# Side-chain changes in a minibinder against a bacterial DUF1214 protein

The site on this bacterial DUF1214 domain-containing protein poses a problem of mixed chemistry. Aromatic side chains from strands and loops lie alongside acidic residues, a basic residue and open backbone groups, so a binder must cover nonpolar surface while accommodating polar neighbours.

Target sequence: MPEDAIYPLNMGDDQGTPLDGANKYVLHFDKGEAPPVNAFWSITLYDPEGFQVGNTLNRFAVSSWMPFKTNADGSLDIYFQNESPGKALEANWLPAPEGAFNLTMRLYGPKSEALTGKWSPPAVKRL

Starting minibinder: REKEIKKVVKKLEGLSPKDMKKVLKKFLKDFVKEISGDSDMDEEYIELMISNMSDILVDQFLKYGGESVRESMLSAAALLMMLFKGQ

Predicted starting complex, target first:
């Protein structure tokens, strides 16, 4: 049962303020600190009305199985911003609209530390 | 597509992890081709994505069995449709 569950989580910035595409944000995972799942995780971006937002990549979500570019130390940065973070980091970019948006993380097959609240998603850092 | 996924999961029974990966990669490749049509997406990026997905699904089969893989494949199909079709 838990191995088949889908656990949605809202994500926010490091100050609890609304996310807005006028700003740039990064989600950082230290090496070995990916979300605790048996299967995979995803992050989907929505406008304030709950709709997906069109973008030049036709990318509406990112997931653990995407071939992200990892940092030299094994950490991972994922960018939420309206402008491209550059060609070299485009694999790690989930395009944001010019205005307000929301991020939902979904854990597919969540492990117990996510279900009990011992783990929670890191805040996105406003750059 | 549920019926196709059930059929694929049944094929995994008794296979080595390497052969499971081959079966899963073929299914996912065919599915992505079906939903992407004439997409300009980088073929190497898609191949790496499929390989990573297949590794996850093999691991799930070994740990939790075919029903867990079936559910994960349904969820993965939905996510792939979001990547290529936006819905």
């Amino acid at each position: 049962m838990p191995e088949d569950a889908i656990y949605p989580l809202n994500m926010g910035d490091d100050q609890g303020t609304p996310l807005d595409g006028a700003n740039k944000y990064v989600l950082h995972f230290d090496k070995g600190e990916a979300p605790p799942v048996n299967a995979f995780w995803s992050i989907t971006l929505y406008d304030p009305e709950g709709f997906q937002v069109g973008n030049t990549l036709n990318r509406f979500a990112v997931s653990s199985w995407m071939p992200f570019k990892t940092n030299a130390d094994g950490s991972l940065d994922i960018y939420f911003q309206n402008e491209s973070p550059g060609k070299a980091l485009e694999a790690n970019w989930l395009p944001a609209p010019e205005g307000a948006f929301n991020l939902t993380m979904r854990l597919y097959g969540p492990k117990s530390e996510a279900l009990t609240g011992k783990w929670s998603p890191p805040a996105v850092k406003r750059l | 597509r549920e019926k196709e996924i059930k059929k694929v999961v049944k094929k995994l029974e008794g296979l080595s992890p390497k052969d499971m990966k081959k079966v899963l990669k073929k299914f996912l490749k065919d599915f992505v081709k079906e939903i992407s049509g004439d997409s300009d997406m980088d073929e190497e990026y898609i191949e790496l994505m499929i390989s990573n997905m297949s590794d996850i699904l093999v691991d799930q089969f070994l740990k939790y069995g075919g029903e867990s893989v079936r559910e994960s494949m349904l969820s993965a199909a939905a996510l792939l449709m979001m990547l290529f079709k936006g819905q």

The binder meets the site with its third and fourth helices, which both touch the target's Trp65 and Phe40. All structures and binding changes described here come from computation, not from laboratory measurement.

## N52Y/Y64P

N52Y/Y64P is predicted to impair binding severely, and the starting design is kept. In helix 3, binder Asn52 originally lies against target Trp65 and hydrogen-bonds to its backbone, while binder Tyr64 touches target Glu3 and hydrogen-bonds to Asn38. The mutant has no reliable pose. Tyrosine may be too large for the first site and proline may distort the helix, but their effects cannot be separated.

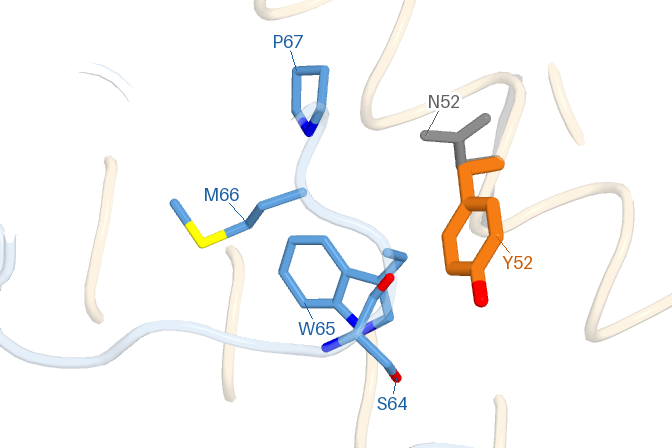
N52Y laid onto the earlier pose near target Trp65, Met66 and Pro67, with the old side chain gray, the new one orange and target residues blue. Here and below, any dashes link polar atoms that lie close in one sampled model; the description keeps to bonds found in a majority of the models.

## I56E/S68G

Per the model, binding after I56E/S68G drops far below that of the starting design. Binder Ile56, in helix 3, covers target Ala39, Phe40 and Trp65, and Ser68, in helix 4, hydrogen-bonds to target Asp4. No dependable pose emerges. A carboxylate on a nonpolar patch is a plausible cause, although glycine also removes a hydroxyl and may loosen its helix.

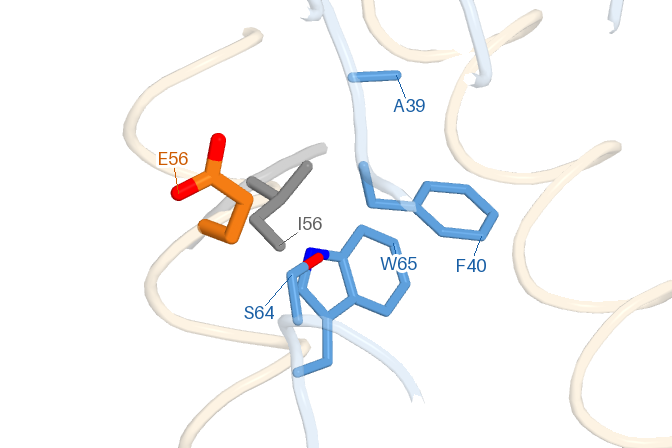
I56E beside target Ala39, Phe40 and Trp65.

## M53L/Y64F

The M53L/Y64F mutant is predicted to bind far better than the start and becomes the best design so far. Binder Leu53 rests on target Trp65 as methionine did. Phe64 stays against target Glu3 and Asn38 without the former hydrogen bond, and binder Ala76 gains contact with target Phe40. The helices may seat more snugly, though neither mutation can be credited alone.

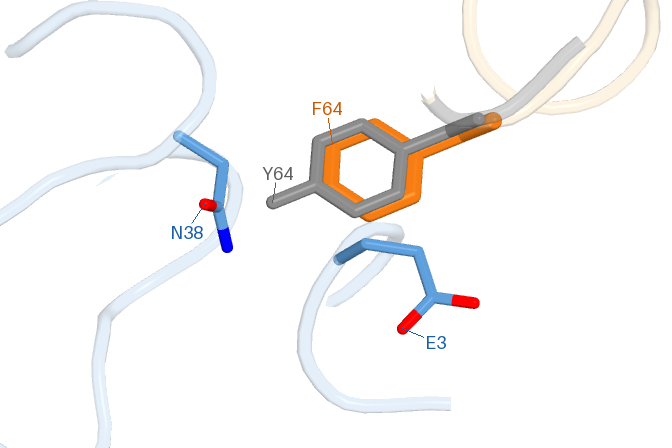
Y64F beside target Glu3 and Asn38.

## L62A/M82K

For predicted binding, L62A/M82K is strongly detrimental, and it is dropped. Binder Leu62, in helix 3, has no consistent target contact, while Met82, in helix 4, only grazes target Thr44, Gln52, Asn58, Phe60 and Ala61. The mutant cannot be placed with confidence. Alanine might weaken the binder's own packing, or lysine might bring charge into a partly buried space.

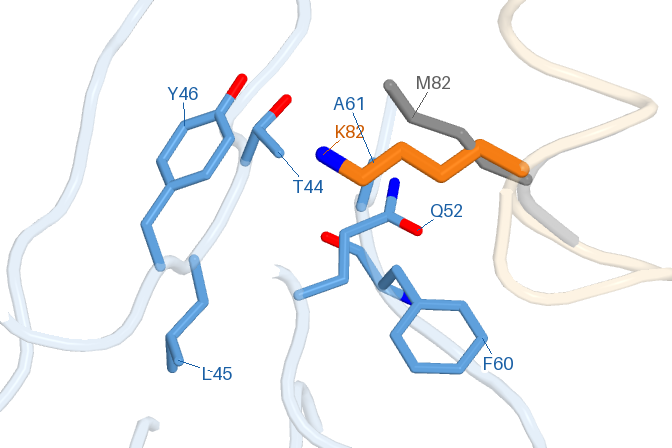
M82K laid onto the earlier pose near target Thr44, Gln52, Phe60 and Ala61.

## N52F/L53V

N52F/L53V is expected to weaken binding greatly and is set aside. Both binder positions originally touch target Trp65, and the mutant lacks a credible pose. Phenylalanine cannot replace the backbone hydrogen bond made by Asn52, and valine is shorter and less suited to helices than leucine. Both aromatic replacements of Asn52 accompany large losses, but each comes with a second mutation.

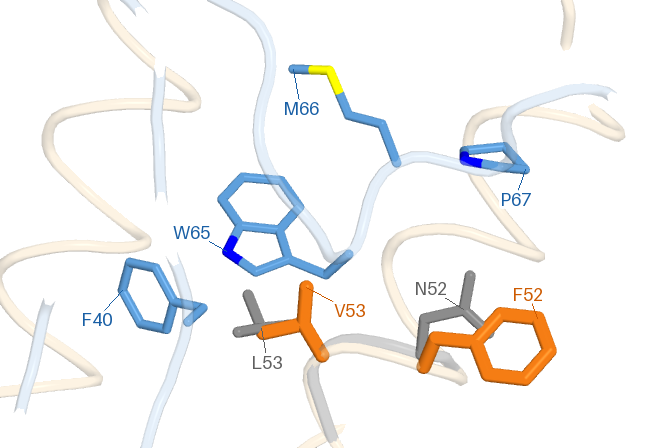
N52F/L53V laid onto the earlier pose near target Phe40, Trp65, Met66 and Pro67.

## L48F

Modelled binding moves downward after L48F, so leucine stays. At this helix 3 position, both side chains lie against target Pro67, and the contacts do not explain the decline.

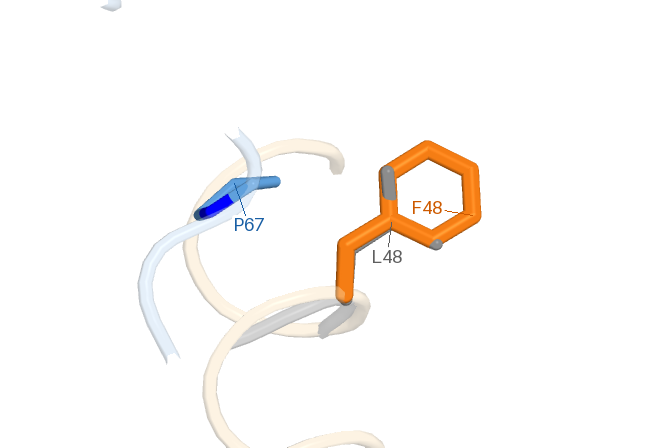
L48F beside target Pro67.

## Y45Q

The Y45Q mutant is expected to bind far worse than the best design so far and is not retained. Binder Tyr45, in helix 3, rests on target Pro67, whereas glutamine merely brushes target Trp65. Aromatic faces pair well with proline rings, and losing that pairing may account for part of the drop.

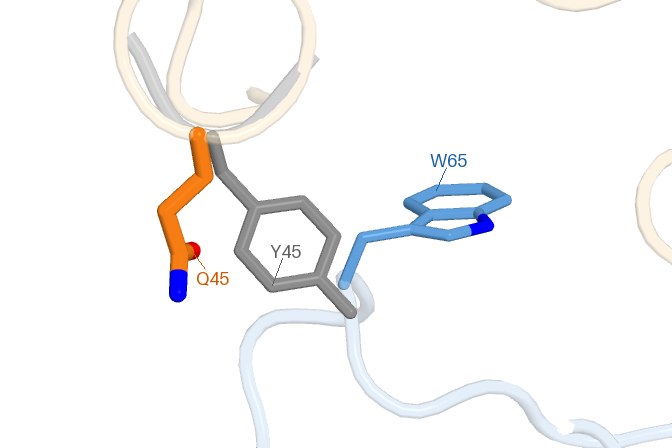
Y45Q near target Trp65, with the old binder laid onto the new pose.

## Q60E

Q60E is highly detrimental to computed binding and is discarded. Binder Gln60, in helix 3, contacts target Ala39, but with glutamate no trustworthy pose is found. The shape hardly changes, which points to chemistry: glutamate lacks the amide's hydrogen-bond donor and brings negative charge near target Glu3.

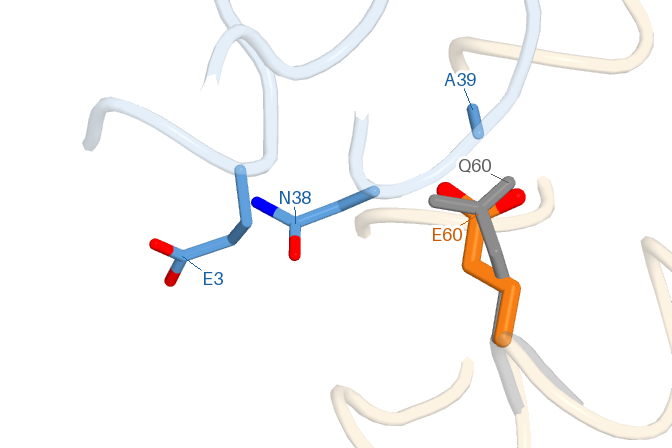
Q60E laid onto the earlier pose near target Glu3, Asn38 and Ala39.

## L79M/L83I

L79M/L83I is predicted to impair binding, and both helix 4 leucines are kept. Binder Leu79 spans target Phe40, Ser42, Trp65 and Tyr108, while methionine retains only Ser42 and Trp65. Binder Ile83 keeps leucine's contact with target Met66 and adds Trp65. The lost aromatic contacts at position 79 offer the likelier explanation, though this pair cannot establish it.

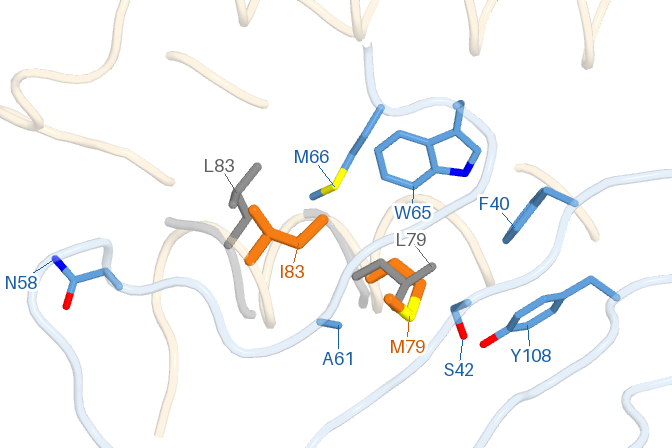
L79M/L83I among target Phe40, Ser42, Trp65, Met66 and Tyr108.

## S72I

Per the model, binding moves upward after S72I, which joins M53L/Y64F in the best design so far. Binder Ser72, in helix 4, scarcely reaches target Ala39 and Phe40. Isoleucine settles against both, plus Asp4 and Tyr108, apparently filling a largely nonpolar gap.

Elsewhere, binder Gln60 trades its contact with target Ala39 for a hydrogen bond to the Glu3 backbone. Binder Met82 gains target Phe60, and binder Ser68 loses its hydrogen bond to target Asp4.

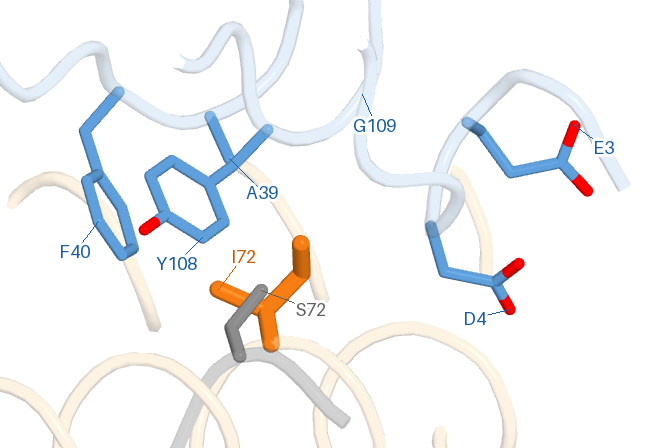
S72I among target Asp4, Ala39, Phe40 and Tyr108.

## E67A

The E67A mutant is predicted to bind about as well as the best design so far and is not adopted. Either side chain at this helix 4 position makes only glancing contact with target Asp4, perhaps too little for the charge to matter.

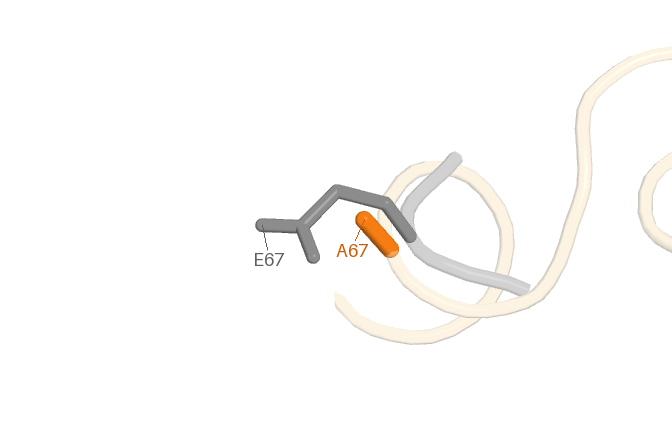
E67A, with no target residue close enough to be drawn.

## I72T/L79A

For modelled binding, I72T/L79A is severely detrimental, and it is dropped. Binder Thr72 keeps only target Phe40 from isoleucine's contacts. Ala79 gives up leucine's packing and just skims target Ser63 and Trp65. Binder Gln60 and Phe64 lose their contacts with target Glu3, as does binder Glu71 with Asp4.

Binder Gln60 returns to target Ala39 and binder Ser75 reaches Phe40, without making up the difference. Shrinking both side chains probably leaves the aromatic patch underfilled.

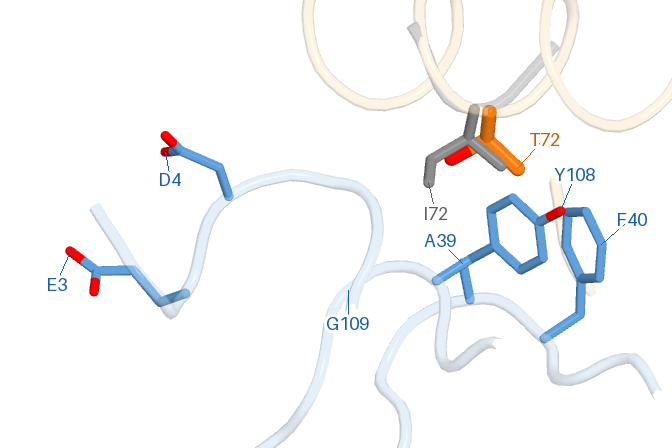
I72T near target Asp4, Ala39, Phe40 and Tyr108.

## Y45G

Y45G is expected to impair binding, so tyrosine remains. Glycine leaves binder position 45 with only faint contact to target Pro67, again suggesting that the ring matters. The contacts do not show why this loss is milder than with glutamine.

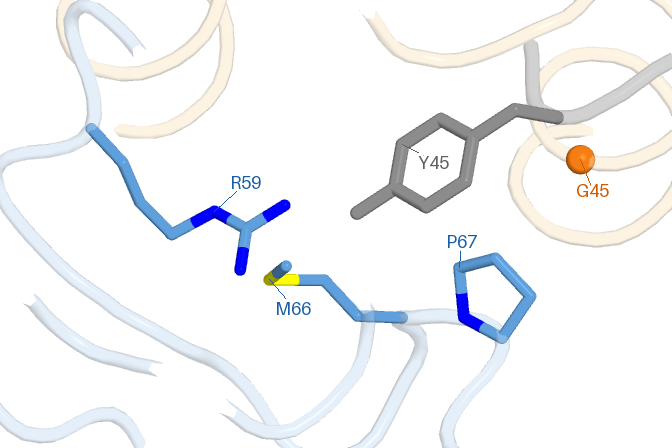
Y45G near target Arg59, Met66 and Pro67.

## Y45W

Computed binding moves neither up nor down appreciably after Y45W, and tyrosine is kept. Binder Trp45 covers target Pro67 and extends to Met66, while binder Met82 loses target Phe60. Together with the glutamine and glycine results, this suggests that an aromatic face is useful here and extra size adds little.

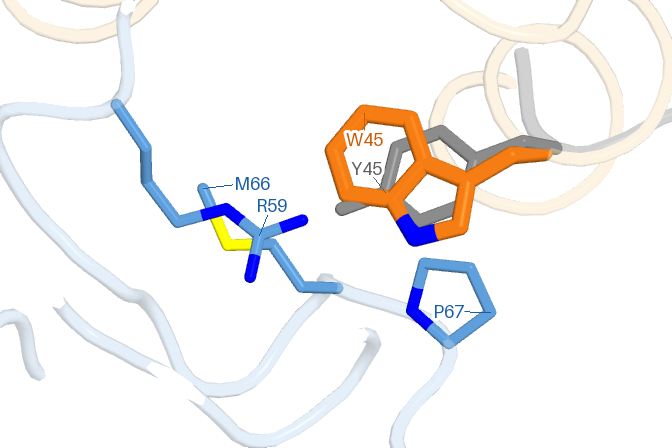
Y45W near target Arg59, Met66 and Pro67.

## L83N

The L83N mutant is predicted to bind better and becomes the best design so far. Binder Leu83 lies against target Trp65 and Met66. Asparagine instead contacts target Arg59 and hydrogen-bonds to the backbone of Phe60 and Ala61, while binder Met49 gains target Pro67. A small amide appears to satisfy backbone groups that a hydrocarbon cannot.

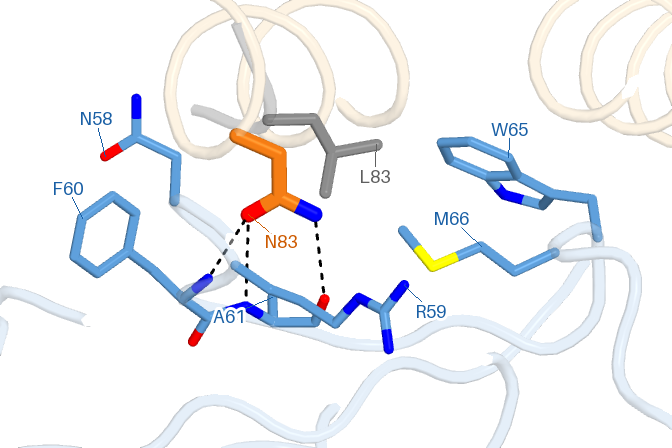
L83N among target Arg59, Phe60, Ala61, Trp65 and Met66.

## L53Y

For expected binding, L53Y is detrimental, and leucine is retained. Binder Tyr53 still touches target Trp65, but binder Met49, Ile56 and Ile72 lose target Pro67, Phe40 and Asp4, respectively. The larger ring may nudge the binder away from its close fit.

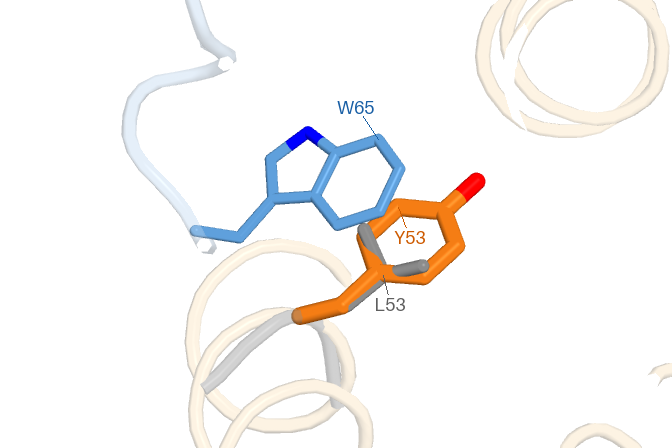
L53Y beside target Trp65.

## N83F

N83F is predicted to reduce binding sharply, so asparagine stays. Binder Phe83 touches target Arg59 and Met66 but forfeits the backbone hydrogen bonds, and binder Met82 loses target Phe60. Position 83 appears to suit a compact polar group better than nonpolar bulk.

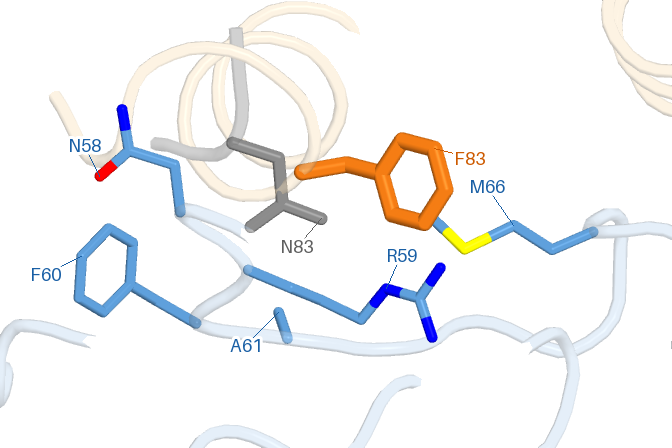
N83F among target Arg59, Phe60, Ala61 and Met66.

## The final design and what the target favors

The best design overall carries M53L/Y64F/S72I/L83N. It has a confidently modelled interface and is predicted to bind far better than the start.

Final minibinder: REKEIKKVVKKLEGLSPKDMKKVLKKFLKDFVKEISGDSDMDEEYIELMISNLSDILVDQFLKFGGESVREIMLSAAALLMMNFKGQ

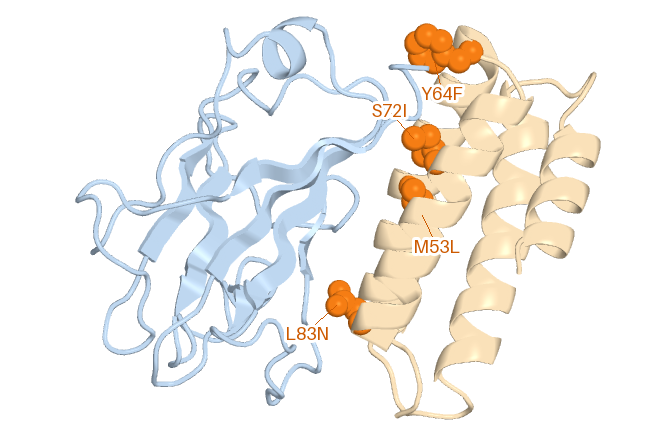
The final complex, with the target pale blue, the binder pale orange and side chains that differ from the start as orange spheres.

The predictions favor aliphatic side chains over the target's Phe40, Trp65 and Tyr108, supplied by binder Leu53, Ile56, Ile72 and Leu79. Near target Pro67, they favor tyrosine or tryptophan at binder position 45 and leucine at 48. Binder Phe64 fits beside target Glu3 and Asn38, although its benefit is seen only together with Leu53.

Around this core, the predictions favor neutral amides that bond to the target backbone: binder Asn52 to Trp65, Gln60 to Glu3, and Asn83 to Phe60 and Ala61. They disfavor glutamate at binder position 60, aromatic rings at 48, 53 and 83, and loss of the ring at 45. On the less certain evidence of paired mutations, they also argue against rings at 52, charge at 56 or 82, proline at 64, and smaller side chains at 72 and 79.